# Side-chain substitutions in a nanobody against a phage helix-turn-helix protein

The site posed a problem of mixed chemistry. Its helices presented leucines, alanines, a methionine and a tyrosine alongside lysines, an arginine and a glutamate, so a binder had to cover nonpolar surface while leaving charged groups paired or in water. The target was a helix-turn-helix DNA binding domain protein from unclassified Caudoviricetes, possibly a single domain of it, and the binder was a nanobody.

Target sequence: MYDHAEAARRRIVMRAAEGGILGRKYAELANMLMSGPDSPLRTSALKKLADSCDNAIALAERVRQSRGNSSRNPRSPGQTNG

Starting nanobody: EVQLVESGGGLVKPGGSLRLSCAASGFTFSSYIMFWFRQAPGKEREFVSAIDDGGSTLYADSVKGRFTISRDNAKNSLYLQMNSLRAEDTAVYYCVTVAEYRGIKSPYWGQGTLVTVSS

All structures and outcomes here were computed, and none was measured in an assay. Each mutant was compared with its parent, the best design up to that point. Substitutions were always in the binder, and numbering runs sequentially along each chain rather than by an antibody scheme.

## Mutant 1: Phe35 to Glu and Pro107 to Leu

Changing Phe35 to Glu and Pro107 to Leu had a negative predicted effect, and the starting design stayed. In that design, Phe35 in CDR1 lay against target Leu33, and Pro107 in CDR3 against target Lys25, Tyr26 and Leu29. The mutant could not be placed reliably on the target. A charge beside leucine or a looser CDR3 could have been responsible, but the two were not separated.

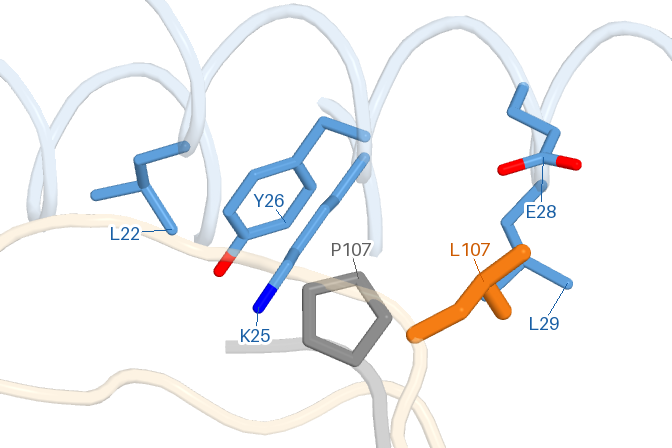
Pro107 to Leu, laid onto the parent's pose, with the old side chain gray, the new one orange and target Leu22, Lys25, Tyr26, Glu28 and Leu29 blue. In every panel, a dashed line is a polar contact in that particular model; the text counts only contacts that most of the models share.

## Mutant 2: Leu58 to Trp

With Leu58 to Trp, computed binding went up sharply. The CDR2 leucine had touched target Pro37, Leu41 and Arg42, whereas tryptophan met Leu41, Arg42 and Ala45. Its broad indole ring probably covered more of this helix, where even arginine offers a nonpolar stem. This mutant became the parent.

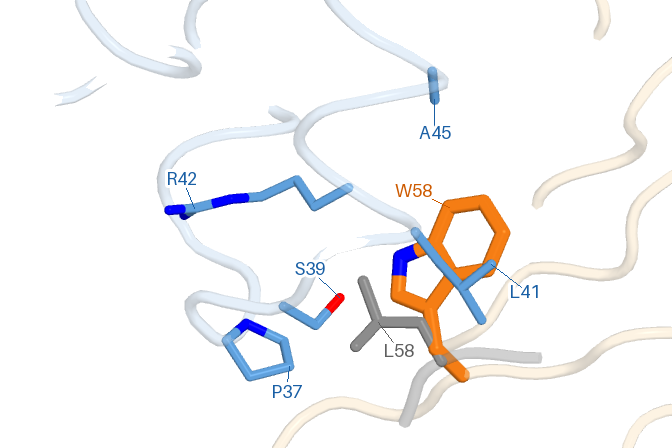
Leu58 to Trp beside target Pro37, Leu41, Arg42 and Ala45.

## Mutant 3: Val98 to Leu

Val98 to Leu was predicted to be harmful and was dropped. This CDR3 position shifted from target Tyr26 and Leu49 to Leu49 and Ser52. Binder Trp58 gained contact with target Gly36 and a hydrogen bond to the Pro37 backbone, while binder Ile33 lost target Ala45. The longer side chain may have disturbed how the nanobody sat.

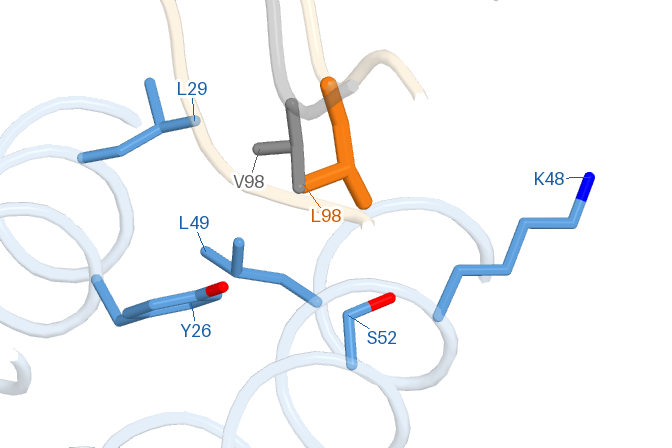
Val98 to Leu among target Tyr26, Leu29, Leu49 and Ser52.

## Mutant 4: Tyr32 to Thr

The predicted effect of Tyr32 to Thr was positive, and it was carried forward. Neither residue at this CDR1 position touched the target consistently, and elsewhere binder Val98 loosened from target Leu49. The contacts did not explain the gain.

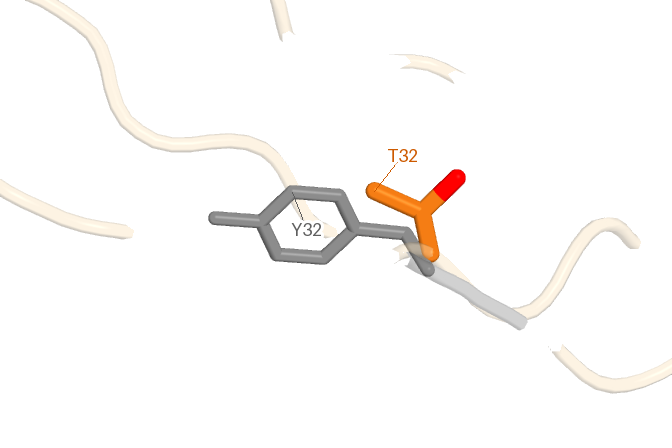
Tyr32 to Thr, with no target residue near enough to draw.

## Mutant 5: Trp58 to Glu and Ser106 to Thr

Trp58 to Glu with Ser106 to Thr sent computed binding far down, so neither was kept. Glutamate retained target Leu41 and hydrogen-bonded to Ser44, but gave up Arg42 and Ala45. In CDR3, serine had grazed target Leu22, Lys25 and Tyr26, and threonine settled against the first two. Losing the indole was a plausible cost, though the pairing left this unproven.

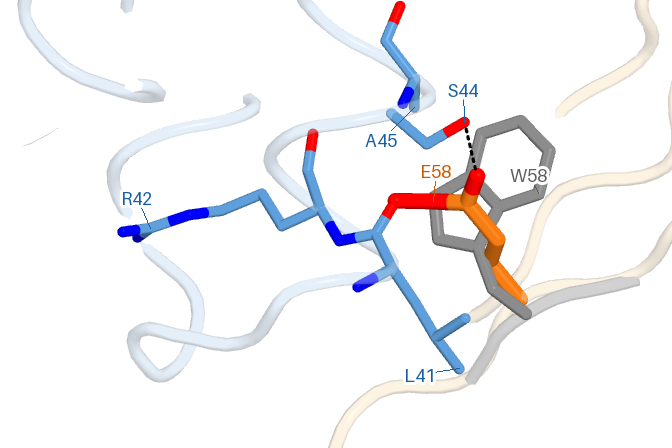
Trp58 to Glu near target Leu41, Arg42, Ser44 and Ala45, with the parent laid onto the mutant's pose.

## Mutant 6: Trp58 to Leu

Reverting Trp58 to Leu lowered computed binding. Leucine regained target Pro37 and held Leu41 and Arg42, but did not reach Ala45. This again suggested that the larger ring suited the patch, and tryptophan stayed.

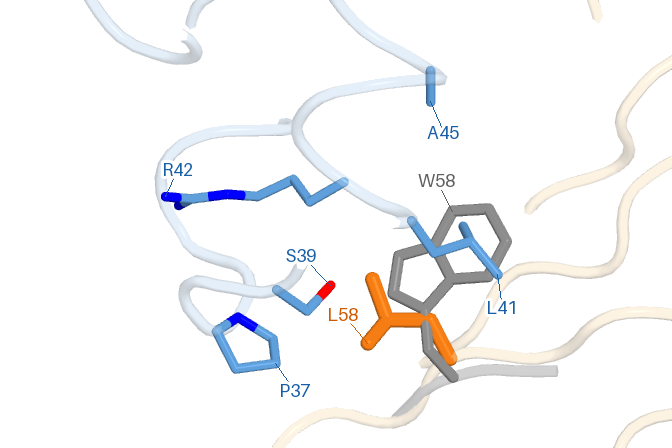
Trp58 to Leu beside target Pro37, Leu41, Arg42 and Ala45.

## Mutant 7: Val98 to Ile

Val98 to Ile had a negative predicted effect and was set aside. The parent's valine only brushed target Tyr26, Leu29 and Leu49, while isoleucine pressed against both leucines. Closer contact was therefore no guarantee of improvement, perhaps because there was little room for even one more carbon.

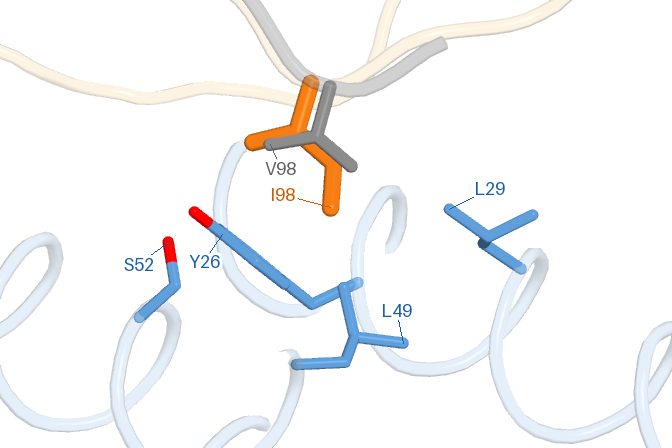
Val98 to Ile among target Tyr26, Leu29, Leu49 and Ser52.

## Mutant 8: Pro107 to Val

Pro107 to Val was predicted to be very harmful, and proline was retained. It had rested on target Lys25, Tyr26 and Leu29, but the valine mutant had no dependable binding geometry. Since valine is also small and nonpolar, proline's ring shape or its restraint of the backbone probably mattered. That reading also fitted the earlier pair containing Pro107 to Leu.

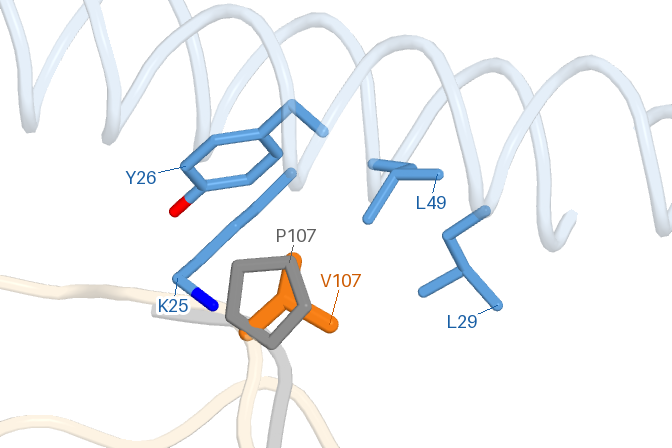
Pro107 to Val with target Lys25, Tyr26, Leu29 and Leu49.

## Mutant 9: Phe29 to Val and Ser56 to Arg

Together, Phe29 to Val and Ser56 to Arg were predicted to be helpful, and both entered the parent. Position 29 in CDR1 made no lasting target contact in either form, nor had Ser56 in CDR2. Arg56 reached target Leu41, and binder Trp58 added target Pro37. The extra packing may have outweighed the arginine's closeness to the like charge of target Lys48, but neither substitution could be credited alone.

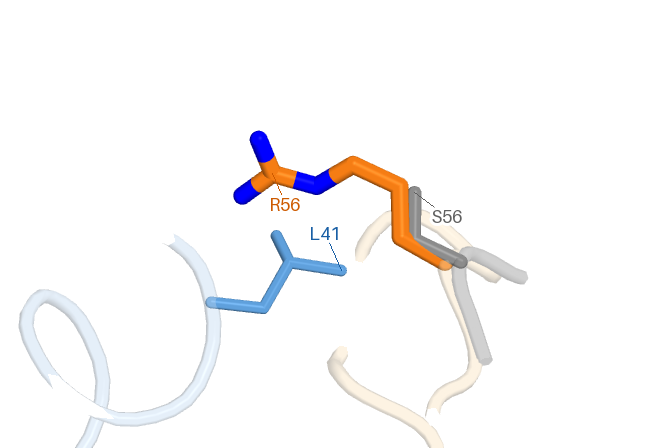
Ser56 to Arg next to target Leu41.

## Mutant 10: Gly103 to Glu

Gly103 to Glu left computed binding about level, and the parent stood. Both residues only skimmed target Leu59, suggesting that this CDR3 position lay at the rim, where a carboxylate could remain in water.

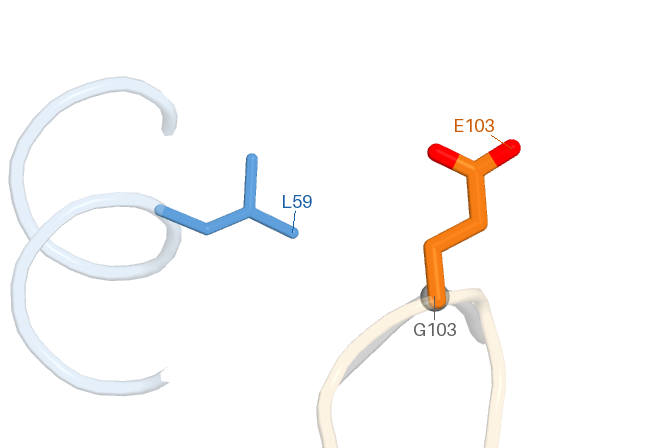
Gly103 to Glu next to target Leu59.

## Mutant 11: Val98 to Phe

After Val98 to Phe, computed binding went down steeply, and valine stayed. The ring leaned on target Leu49 in place of valine's light touches. Binder Ser106 gained target Tyr26, and binder Trp109 gained target Lys25 and Leu29. Meanwhile, binder Trp58, Ile104 and Arg56 drew away from target Ala45, Ala60 and Lys48, respectively. As with leucine and isoleucine, added bulk seemed to spoil the fit.

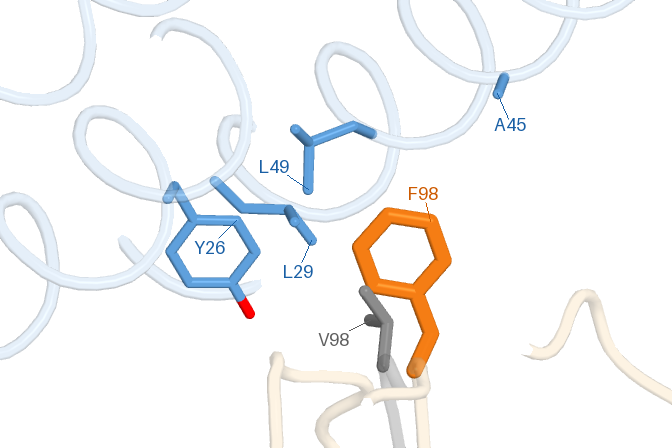
Val98 to Phe among target Tyr26, Leu29, Ala45 and Leu49.

## Mutant 12: Gly103 to Leu and Ile104 to Leu

Gly103 to Leu plus Ile104 to Leu had a strongly negative predicted effect, and the pair was discarded. Ile104 had covered target Ala56, Leu59 and Ala60; Leu104 kept only Ala60, while Leu103 took the other two. Binder Lys105 lost its backbone hydrogen bond to target Tyr26, hinting at a displaced loop.

Other changes evidently did not compensate. Target Lys48 traded the nearby charge of binder Arg56 for a salt bridge with binder Asp53, and binder Val98 closed on target Tyr26 and Leu49.

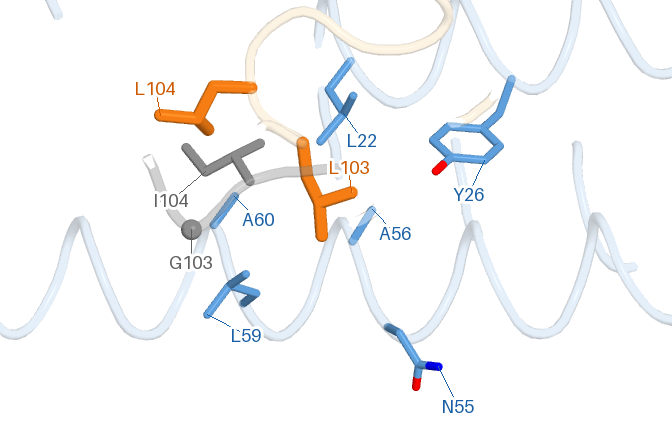
Gly103 to Leu and Ile104 to Leu near target Tyr26, Ala56, Leu59 and Ala60, with the parent laid onto the mutant's pose.

## Mutant 13: Asp53 to Tyr and Ile104 to Trp

The combination of Asp53 to Tyr and Ile104 to Trp was predicted to be severely harmful and was not adopted. In the parent, Asp53 in CDR2 had no stable target contact, whereas Ile104 sat on target Ala56, Leu59 and Ala60. Tryptophan may have been too large there, but the mutant's placement was uncertain and the tyrosine could also have contributed.

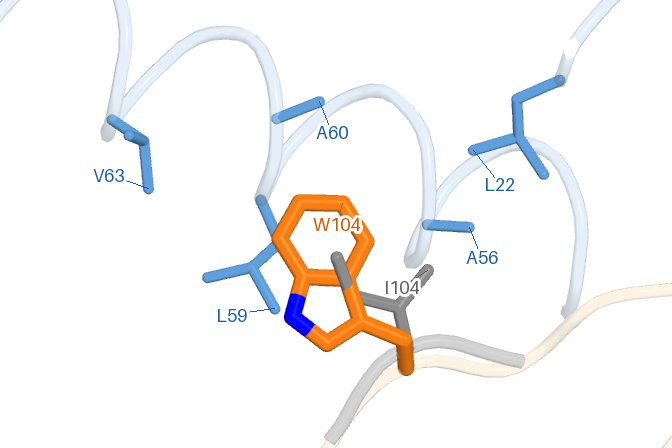
Ile104 to Trp with target Leu22, Ala56, Leu59, Ala60 and Val63.

## Mutant 14: Tyr59 to Phe

Tyr59 to Phe was predicted to be harmless but brought no gain, so tyrosine remained. Either ring at this CDR2 position made only glancing contact with target Pro37, and the hydroxyl appeared to contribute little.

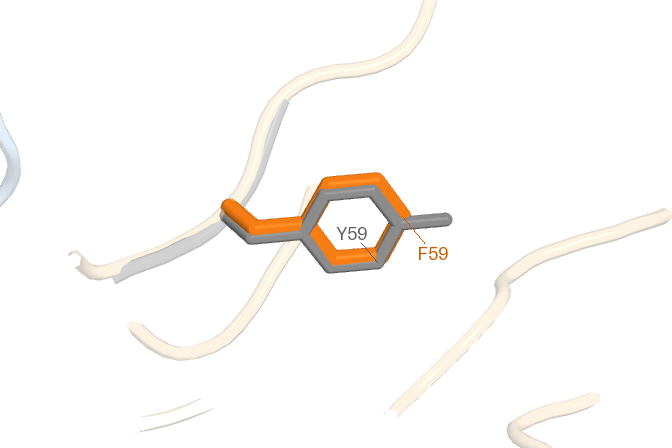
Tyr59 to Phe, with no target residue within drawing range.

## Mutant 15: Lys105 to Ser

The predicted effect of Lys105 to Ser was neutral, leaving the parent in place. The hydrogen bond to target Tyr26 survived. It came from the binder's backbone, which probably explained why a much shorter side chain served equally well.

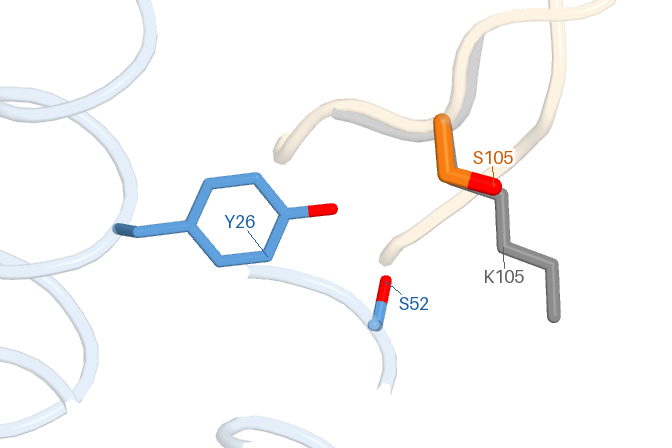
Lys105 to Ser near target Tyr26 and Ser52.

## Mutant 16: Trp58 to Tyr

Trp58 to Tyr brought a large fall in computed binding and was rejected. Tryptophan had spanned target Pro37, Leu41, Arg42 and Ala45, but tyrosine held only Leu41, although binder Val98 gained target Tyr26. Aromatic character alone was apparently insufficient without the indole's size and shape.

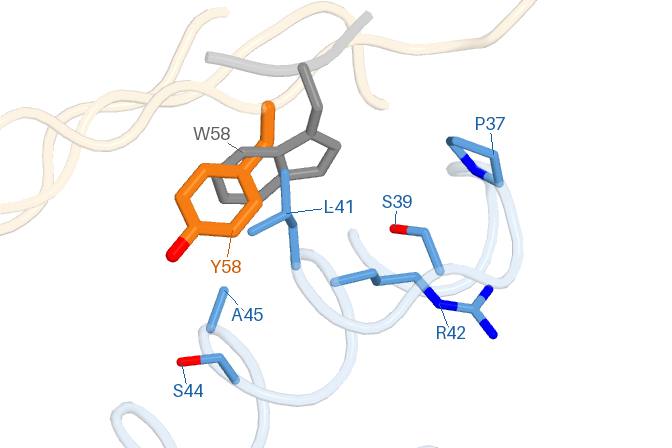
Trp58 to Tyr beside target Pro37, Leu41, Arg42 and Ala45.

## Mutant 17: Gly103 to Pro and Ser106 to Gly

For Gly103 to Pro with Ser106 to Gly, the predicted effect was strongly negative, and neither was kept. Position 103 lost its faint touch on target Leu59, while position 106 still grazed target Leu22 and Tyr26. Farther away, binder Phe47 lost target Gly36 and its backbone hydrogen bond to target Ser35.

Binder Ile33 and Trp58 gained target Ala45 and Leu33, respectively, and binder Asp53 paired with target Lys48 as binder Arg56 moved off. Stiffening one point in CDR3 while loosening another may have shifted the whole interface.

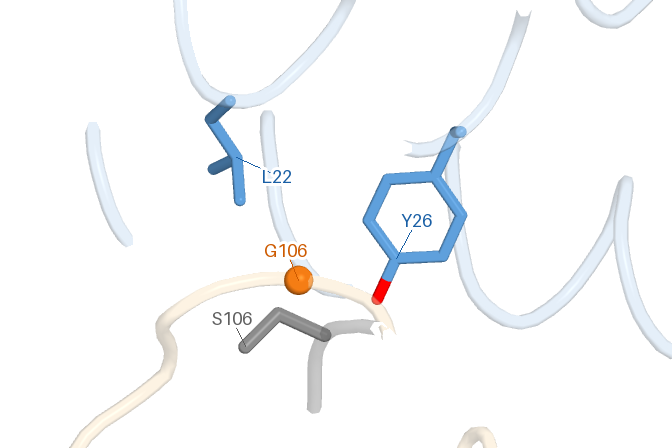
Ser106 to Gly near target Leu22 and Tyr26.

## Mutant 18: Ser106 to His

With Ser106 to His, computed binding was essentially unchanged, and serine stayed. Histidine made firmer contact with target Leu22, but binder Pro107 lost target Leu29. The two changes may have cancelled out.

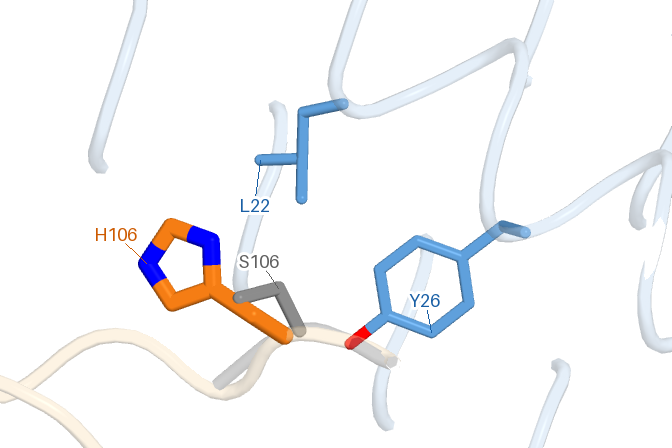
Ser106 to His near target Leu22 and Tyr26.

## The resulting design

Mutant 9 was the best overall, carrying Phe29 to Val, Tyr32 to Thr, Ser56 to Arg and Leu58 to Trp. Its computed binding was far above that of the starting nanobody, and its interface was predicted with confidence.

Final sequence: EVQLVESGGGLVKPGGSLRLSCAASGFTVSSTIMFWFRQAPGKEREFVSAIDDGGRTWYADSVKGRFTISRDNAKNSLYLQMNSLRAEDTAVYYCVTVAEYRGIKSPYWGQGTLVTVSS

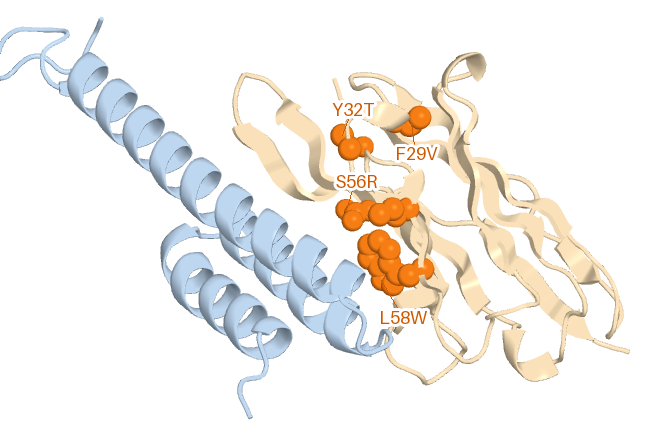
The final complex, with the target pale blue, the binder pale orange and the side chains that differ from the start as orange spheres.

## What the predictions favored

The predictions favored a broad nonpolar face. At its centre, binder Phe35, Phe37, Phe47, Val96 and Trp109 together covered target Leu29, Met32, Leu33, Gly36 and Pro37. Binder Arg45 formed a salt bridge with target Glu28, and the backbones of binder Phe47 and Lys105 hydrogen-bonded to target Ser35 and Tyr26. Most of these binder residues were never varied, so their importance was inferred from the structure.

The clearest preferences in the binder were a wide tryptophan at 58, a compact valine at 98 and proline at 107. Isoleucine at 104 appeared to suit target Ala56, Leu59 and Ala60, although it was replaced only in pairs. Binder Thr32 was favored for reasons the contacts did not reveal, and Val29 and Arg56 were favored jointly. The binder's periphery tolerated Phe59, Glu103, Ser105 or His106 without gain.

The changes to avoid, by these predictions, were a smaller side chain at 58, a larger one at 98, loss of Pro107, and paired substitutions likely to reshape CDR3 between positions 103 and 106. New contacts often failed to help when they came at the expense of the existing fit.